Tuning a minibinder against an XRE family transcriptional regulator

The target is an XRE family transcriptional regulator from the Terrabacteria group of bacteria, and the sequence used may be just one domain of it.

Target sequence: MSGYLTASTIKSLREHRGLTQRALADAVGVTDKAVSKWESGRGLPDISLVEPLAAALGISVAELLTGDVRQNANRAGNLLRARFYVCPICGNVVYALGEGSFSCCGVQLLPCEAEPAEPGKMAAPTEELEPGSAGCHAISVERIEDEWYVTLDHPMRKDHFISFIAYVSTGGVAIQKLYPEQEAAARFRAGMSGVIYAYCNRHGLFSARTPRRQR

The binding site is mostly loops, with some strand residues, and the starting design is a helical minibinder of 64 residues.

Starting sequence: SEFERRLRRAERRFRGSGNRRLENLAQTVRQLVDREDEFPPEAIDEFLERLEEQVRRWERRRRQ

This is the structural model for those sequences.
Amino acid sequence: MSGYLTASTIKSLREHRGLTQRALADAVGVTDKAVSKWESGRGLPDISLVEPLAAALGISVAELLTGDVRQNANRAGNLLRARFYVCPICGNVVYALGEGSFSCCGVQLLPCEAEPAEPGKMAAPTEELEPGSAGCHAISVERIEDEWYVTLDHPMRKDHFISFIAYVSTGGVAIQKLYPEQEAAARFRAGMSGVIYAYCNRHGLFSARTPRRQR
Amino acid sequence: SEFERRLRRAERRFRGSGNRRLENLAQTVRQLVDREDEFPPEAIDEFLERLEEQVRRWERRRRQ
Repeated sequence: MSGYLTASTIKSLREHRGLTQRALADAVGVTDKAVSKWESGRGLPDISLVEPLAAALGISVAELLTGDVRQNANRAGNLLRARFYVCPICGNVVYALGEGSFSCCGVQLLPCEAEPAEPGKMAAPTEELEPGSAGCHAISVERIEDEWYVTLDHPMRKDHFISFIAYVSTGGVAIQKLYPEQEAAARFRAGMSGVIYAYCNRHGLFSARTPRRQR
Repeated sequence: SEFERRLRRAERRFRGSGNRRLENLAQTVRQLVDREDEFPPEAIDEFLERLEEQVRRWERRRRQ
């Protein structure tokens, strides 16, 4: 367990990113000798370095520790690096396939962290009956013929609404912008299994997986 | 300023929690508060309210 995934994973990812050992070392704040030792299996990165190392290699900490990364042809791992950014001033949405630095309206945008919101699979109903509670953010995804039909039972008022719904899969991304006074609903051409996202302008980003294909 | 006091109060409540969602939202609000003369006060107030509400929601979930 310890060390073997880290060593071969680090070298493979570094080379895939086109980084020299020195460039990776600089990005992490260590010497190139330290990187060389990690890649040869003669040592492990200190626990404090795992996050900056994962960031420099363009993967999650979980991918780094498990070795379940792009080189294993795992397209699902690439979905974990896809990020939504939403401007707090104008509501603009940036979707990125990889890491980046984005600004809008003079604000540096930070990635949205999605909260799982599948009906019946949430850990617990969190809160009261007030609009905007976690219960209002449940994402219903139904396959109807060749489409994913997505709905939320959520207010669509000017001060509180679902501002976009997105469908992300290895086949691509589709984003439907929504406006106040519409239904909180979207349709996407169904393809591969994927993740549906919905963004509430007050409560942030929520996610649900598409239903699995029938056997 | 009042925005600064509200932001610091909210930050203290989840400091050290490791909650990335709250950390990112707070960093966004920090940018607005640090430059409050450049943004509409209504926008700053709105995002502070979102942060405060999400901190309360997080605190309630912890007690369960």

On the target, the site combines nonpolar residues (P88, I89, V107, L110), two glutamates (E113, E115) and a stretch from Y199 to F206. The binder meets it with helix 2, helix 3 and the loop between them. All structures and verdicts on binding here come from computed predictions, and none from measurement. Each variant is compared with the parent sequence, the best design up to that point. Mutations always refer to the binder.

What happens when the starting design takes R35Q and Q54L? Loop residue R35 hydrogen bonds to the backbone of target G106, while Q54, in helix 3, only grazes target R202, H203 and G204. Computed binding goes down sharply. Q35 loses the hydrogen bond, L54 merely brushes H203, and binder R50 stops packing on target N201. Glutamine may be too short to reach G106, and leucine offers no polar group, but either could be responsible.

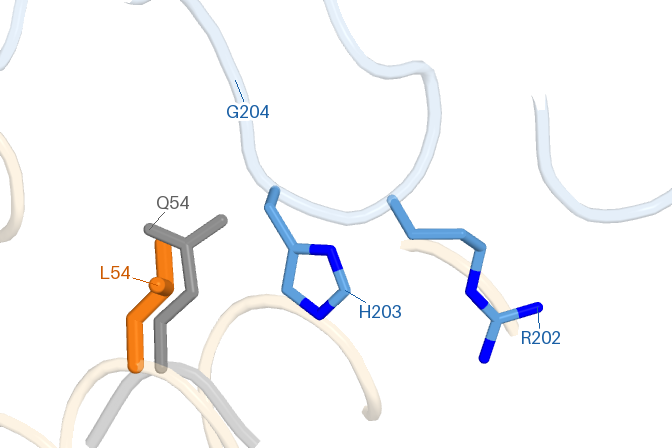
Q54L beside target R202, H203 and G204, with the old side chain gray, the new one orange and target residues blue. In every panel, a dashed line is a polar contact in that particular model; only those that persist from model to model count as bonds in the text.

How does R21K fare with R60K? R21, in helix 2, packs on target E113 and hydrogen bonds to the backbones of E113, H203 and L205; R60, in helix 3, has no lasting contact. The pair is predicted to be tolerated, with no gain, so the parent sequence stays. K21 still lies against E113 and trades the hydrogen bonds for a salt bridge to target E115, perhaps an even exchange. K60 just skims target E128.

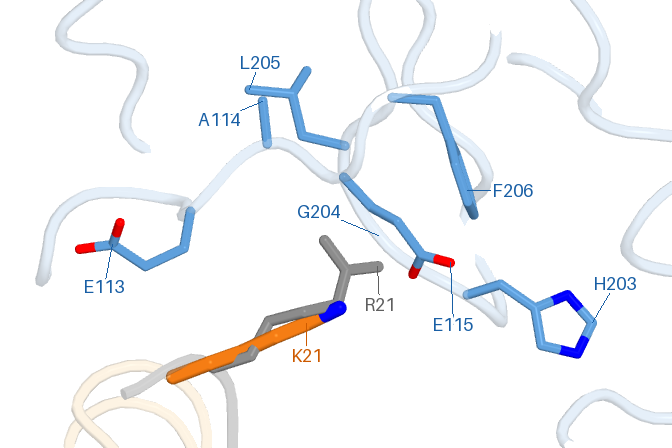
R21K with target E113 to E115 and H203 to F206.

What if R21K comes with E53A? Alongside the same R21 contacts, this involves helix 3 residue E53, which packs on target H203 and hydrogen bonds to it. The predicted effect is neutral, and neither mutation is kept. A53 leaves the interface, while K21 contacts E113, pairs with E115 and bonds to the H203 backbone. The E53 contact seems dispensable in this setting.

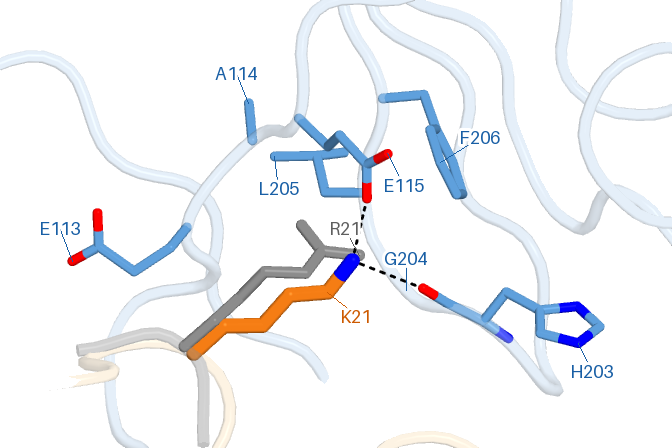
R21K near target E113, E115, H203 and L205.

And R21K with Q54N? R21 holds its backbone hydrogen bonds, and Q54 sits at the fringe of target R202 to G204. This variant is more likely to bind, by the model, and becomes the parent sequence. K21 forms a salt bridge with E115 and bonds to the H203 backbone. N54 hydrogen bonds to the R202 backbone and rests on H203. The shorter amide may fit this stretch better, although Q54N is never tested alone.

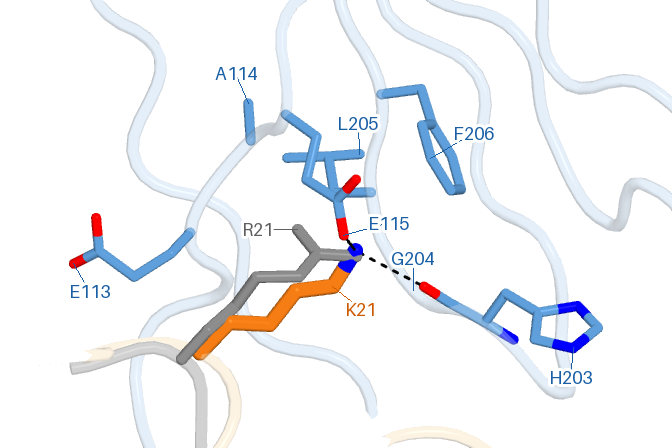
R21K among target E113, E115, H203 and F206.

What follows from F47Y and E52R, both in helix 3? F47 lies against target P88, and E52 makes no stable contact. The pair is predicted to strengthen binding, and both mutations join the parent sequence. Y47 stays on P88, and R52 remains off the interface. Elsewhere, binder L32 now meets P88 and R50 hydrogen bonds to target Y199, while E53 stops packing on H203. A subtle reseating of the binder may explain the gain, which cannot be assigned to either mutation.

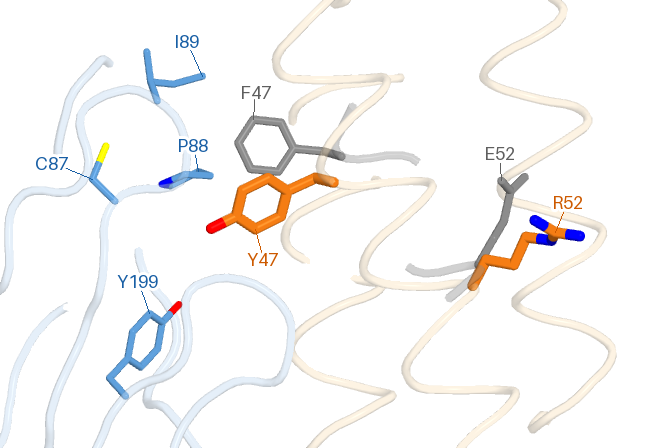
F47Y and E52R, with target C87, P88, I89 and Y199.

Where do R20S and R50E lead? R20, in helix 2, leans on target E113. R50, in helix 3, packs on target N201 and R202 and hydrogen bonds to Y199 and the N201 backbone. The predicted effect is strongly negative. S20 gains a hydrogen bond to E113, but E50 retains only the packing on R202. Glutamate cannot donate hydrogen bonds as arginine does, and the pair also makes the binder less positive, which may suit this partly acidic site poorly.

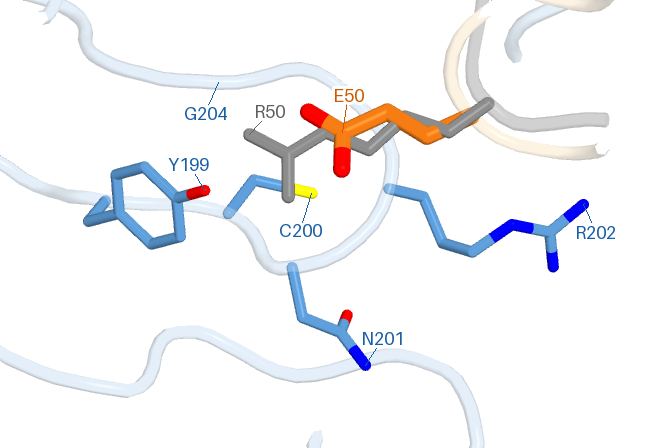
R50E beside target Y199, N201 and R202.

What do A43M and E53T do to helix 3? A43 lightly touches target P88 and I89, and E53 by now forms a salt bridge with target R202. The variant is much less likely to bind, by the model. M43 settles on I89, but T53 loses the salt bridge and hardly reaches H203. Target V107 also swaps binder F39 for Q31 as a partner. Since alanine at 53 is tolerated in an earlier background, crowding by methionine is as plausible a cause as the lost charge.

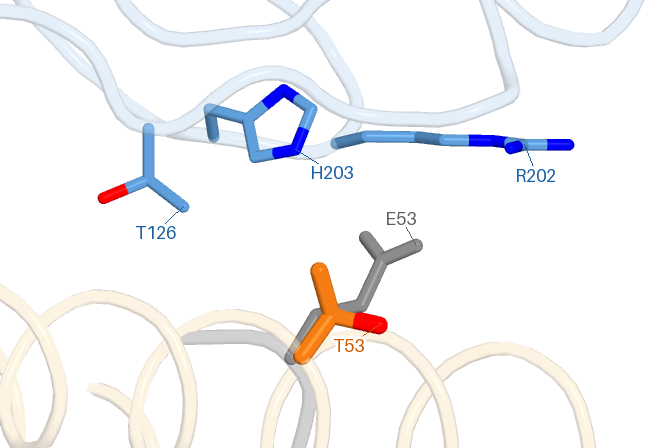
E53T near target T126, R202 and H203.

How does the loop respond to F39W and P40V? F39 packs against target I89 and V107, and P40 grazes I89. Computed binding goes down. W39 keeps both partners and V40 has none, while K21 slips off target E113 and L32 off P88. The larger ring, or the loss of proline's rigidity, may shift the whole binder.

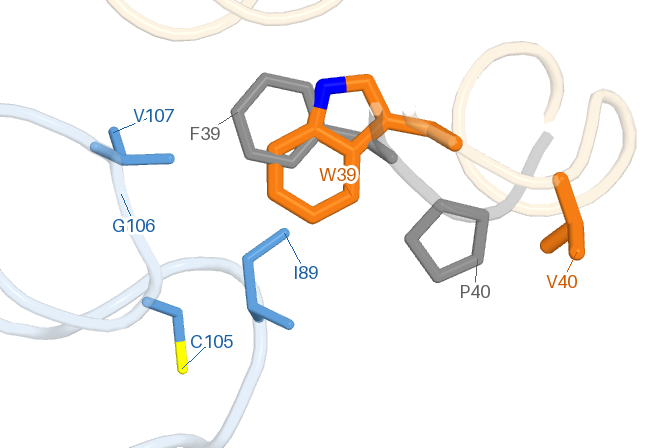
F39W and P40V with target I89 and C105 to V107.

What comes of N24M and T28Y in helix 2? N24 rests on target L110 and hydrogen bonds to the P111 backbone, while T28 touches P88. Together they are predicted to weaken binding. Y28 spreads over P88, V107, L109 and L110 and bonds to the L110 backbone. However, M24 keeps only its packing, and again K21 leaves E113 and L32 leaves P88. Added bulk may gain local contacts at the expense of overall fit.

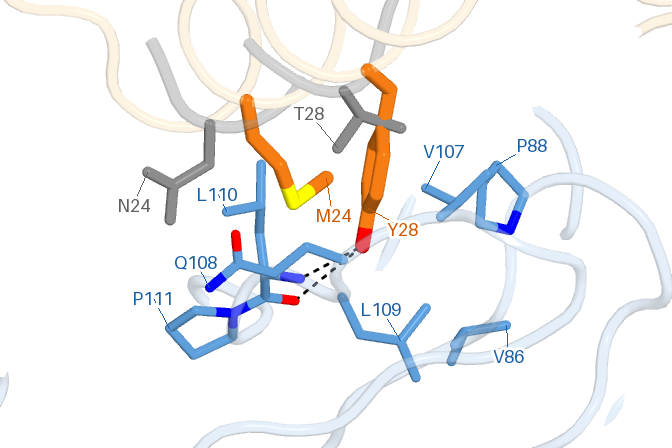
T28Y and N24M against target P88 and V107 to P111.

What is the effect of Q31E with N54D? Q31, in helix 2, packs on target Q108 and bonds to its backbone; N54 bonds to the R202 backbone and lies on H203. The mutations are predicted to be severely damaging. E31 moves to V107, D54 loses contact, and binder K21 and R50 lose their backbone hydrogen bonds. Both amides probably donate to backbone carbonyls, which carboxylates of similar shape cannot do.

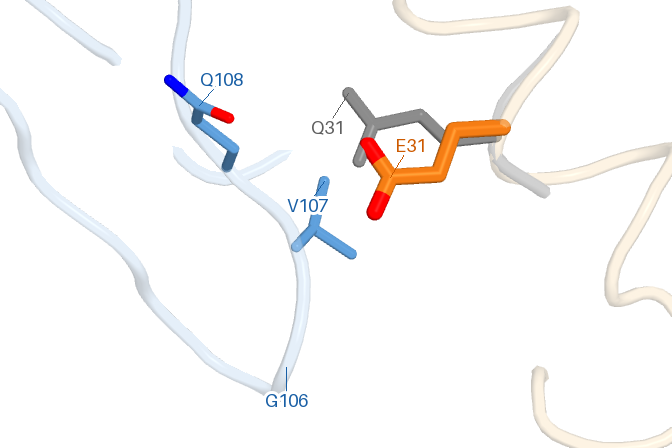
Q31E beside target G106, V107 and Q108.

How about Y47Q with R50L? Y47 covers target P88, and R50 engages Y199, N201 and R202. Computed binding is essentially unchanged, and the parent sequence stays. Q47 still packs on P88 and adds a hydrogen bond to its backbone, though L32 loses touch with it. L50 contacts only R202. The hydrogen bonds of R50 therefore look nonessential, unless the new bond from Q47 compensates.

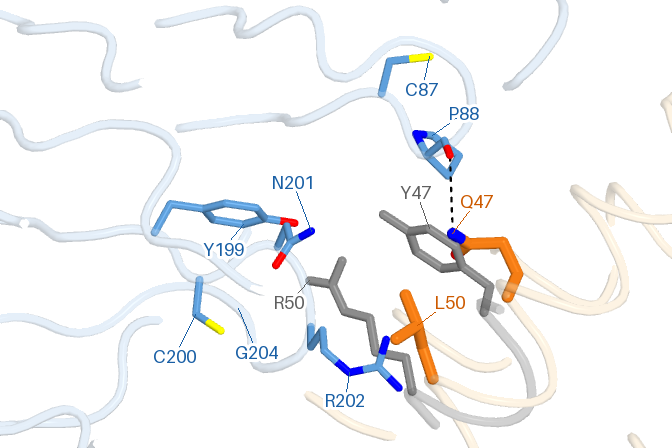
R50L and Y47Q with target P88 and Y199 to R202.

What results from Q27V and R57K? Q27, in helix 2, packs on target L110; R57, in helix 3, forms a salt bridge with E115 and lies against F206. The predicted effect is negative. V27 stays on L110, but K57 scarcely meets either partner. K21 also stops packing on E115, and N54 loses its bond to R202. Lysine may lack arginine's reach and flat surface, though valine's poor fit in helices could contribute.

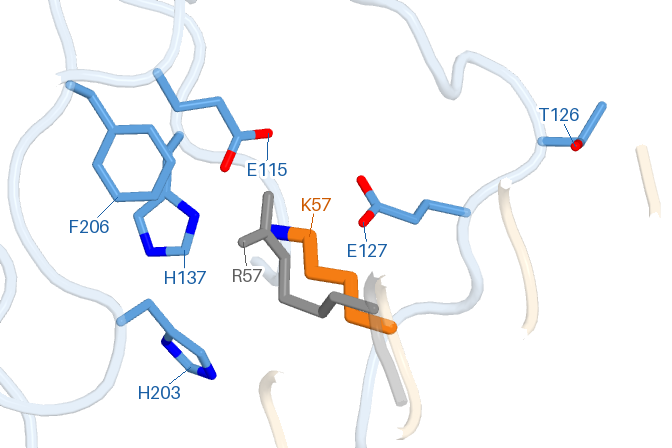
R57K near target E115, H203 and F206.

What happens with R50D and N54H? R50 bonds to target Y199 and N201, and N54 engages R202 and H203. Computed binding drops steeply. Yet D50 forms a salt bridge with R202, and H54 preserves the asparagine's contacts. The bonds to Y199 and N201 vanish, as does K21's packing on E113. Leucine loses those same bonds without a net penalty, so negative charge at 50 or bulk at 54 may matter more.

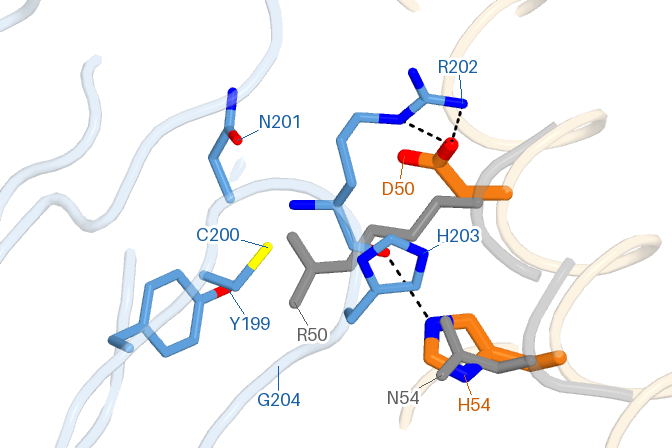
R50D and N54H along target Y199 to G204.

How do R50W and R57S fare? R50 spans target Y199, N201 and R202, while R57 reaches E115 and F206. The variant is predicted to weaken binding greatly. W50 touches only R202, and S57 has no lasting partner. Stripping both arginines plausibly loosens helix 3, though their shares cannot be separated.

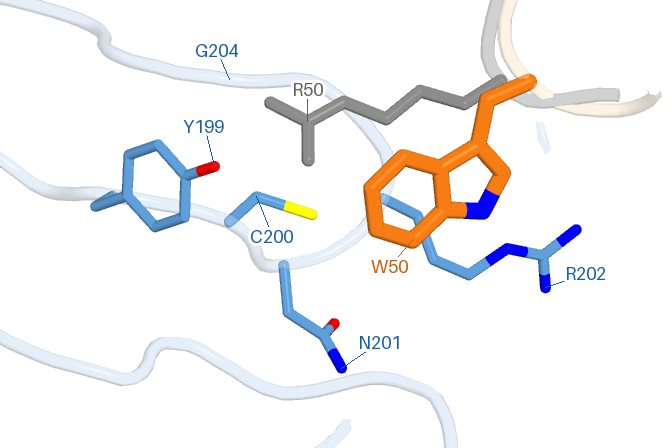
R50W beside target Y199, N201 and R202.

What about R56G with R57K? R56, in helix 3, has no steady partner, whereas R57 contacts target E115 and F206. This variant is less likely to bind, by the model. G56 also makes no contact. K57 keeps the salt bridge but loses F206, and K21 no longer packs on E115. Both lysine variants give up the F206 packing, suggesting that charge alone is insufficient, although glycine may also destabilize the helix.

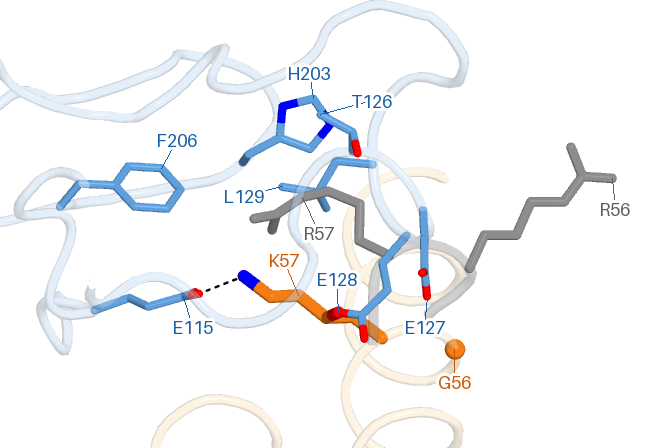
R57K and R56G near target E115, H203 and F206.

The best design overall carries R21K, F47Y, E52R and Q54N. It is far more likely to bind than the starting design, by the model, and its interface is predicted with confidence.

Final sequence: SEFERRLRRAERRFRGSGNRKLENLAQTVRQLVDREDEFPPEAIDEYLERLRENVRRWERRRRQ

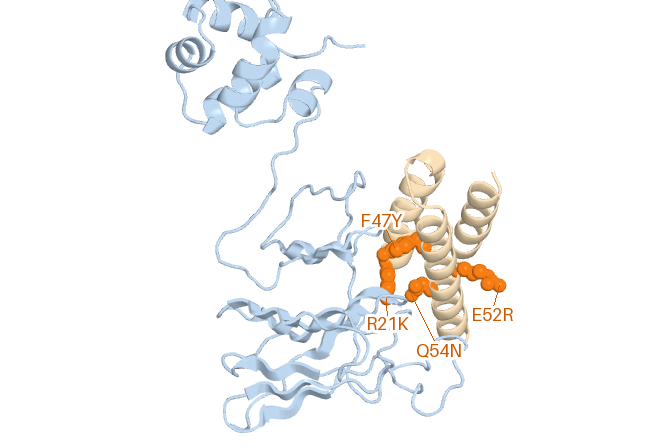
The final complex, with the target pale blue, the binder pale orange and side chains that differ from the start as orange spheres.

What does this target want from a binder? With the caution that every mutation is tested in a pair, the predictions favor positive side chains around target E113 and E115: binder R20, K21, R61 and R57, which also covers F206. They favor hydrogen bond donors facing exposed target backbone, with N24 at P111, Q31 at Q108, R35 at G106 and N54 at R202. Binder T28, L32, F39 and Y47 cover the nonpolar patch of P88, I89 and V107, while Q27 rests on L110. R50 and E53 engage the Y199 to R202 stretch, though leucine at 50 is tolerated alongside Q47.

The predictions disfavor variants that put acids at 31, 50 or 54, replace R35 or R57, add bulk at 28, 39 or 43, or introduce glycine at 56. A new local contact is no guarantee of a predicted gain when the rest of the interface loosens.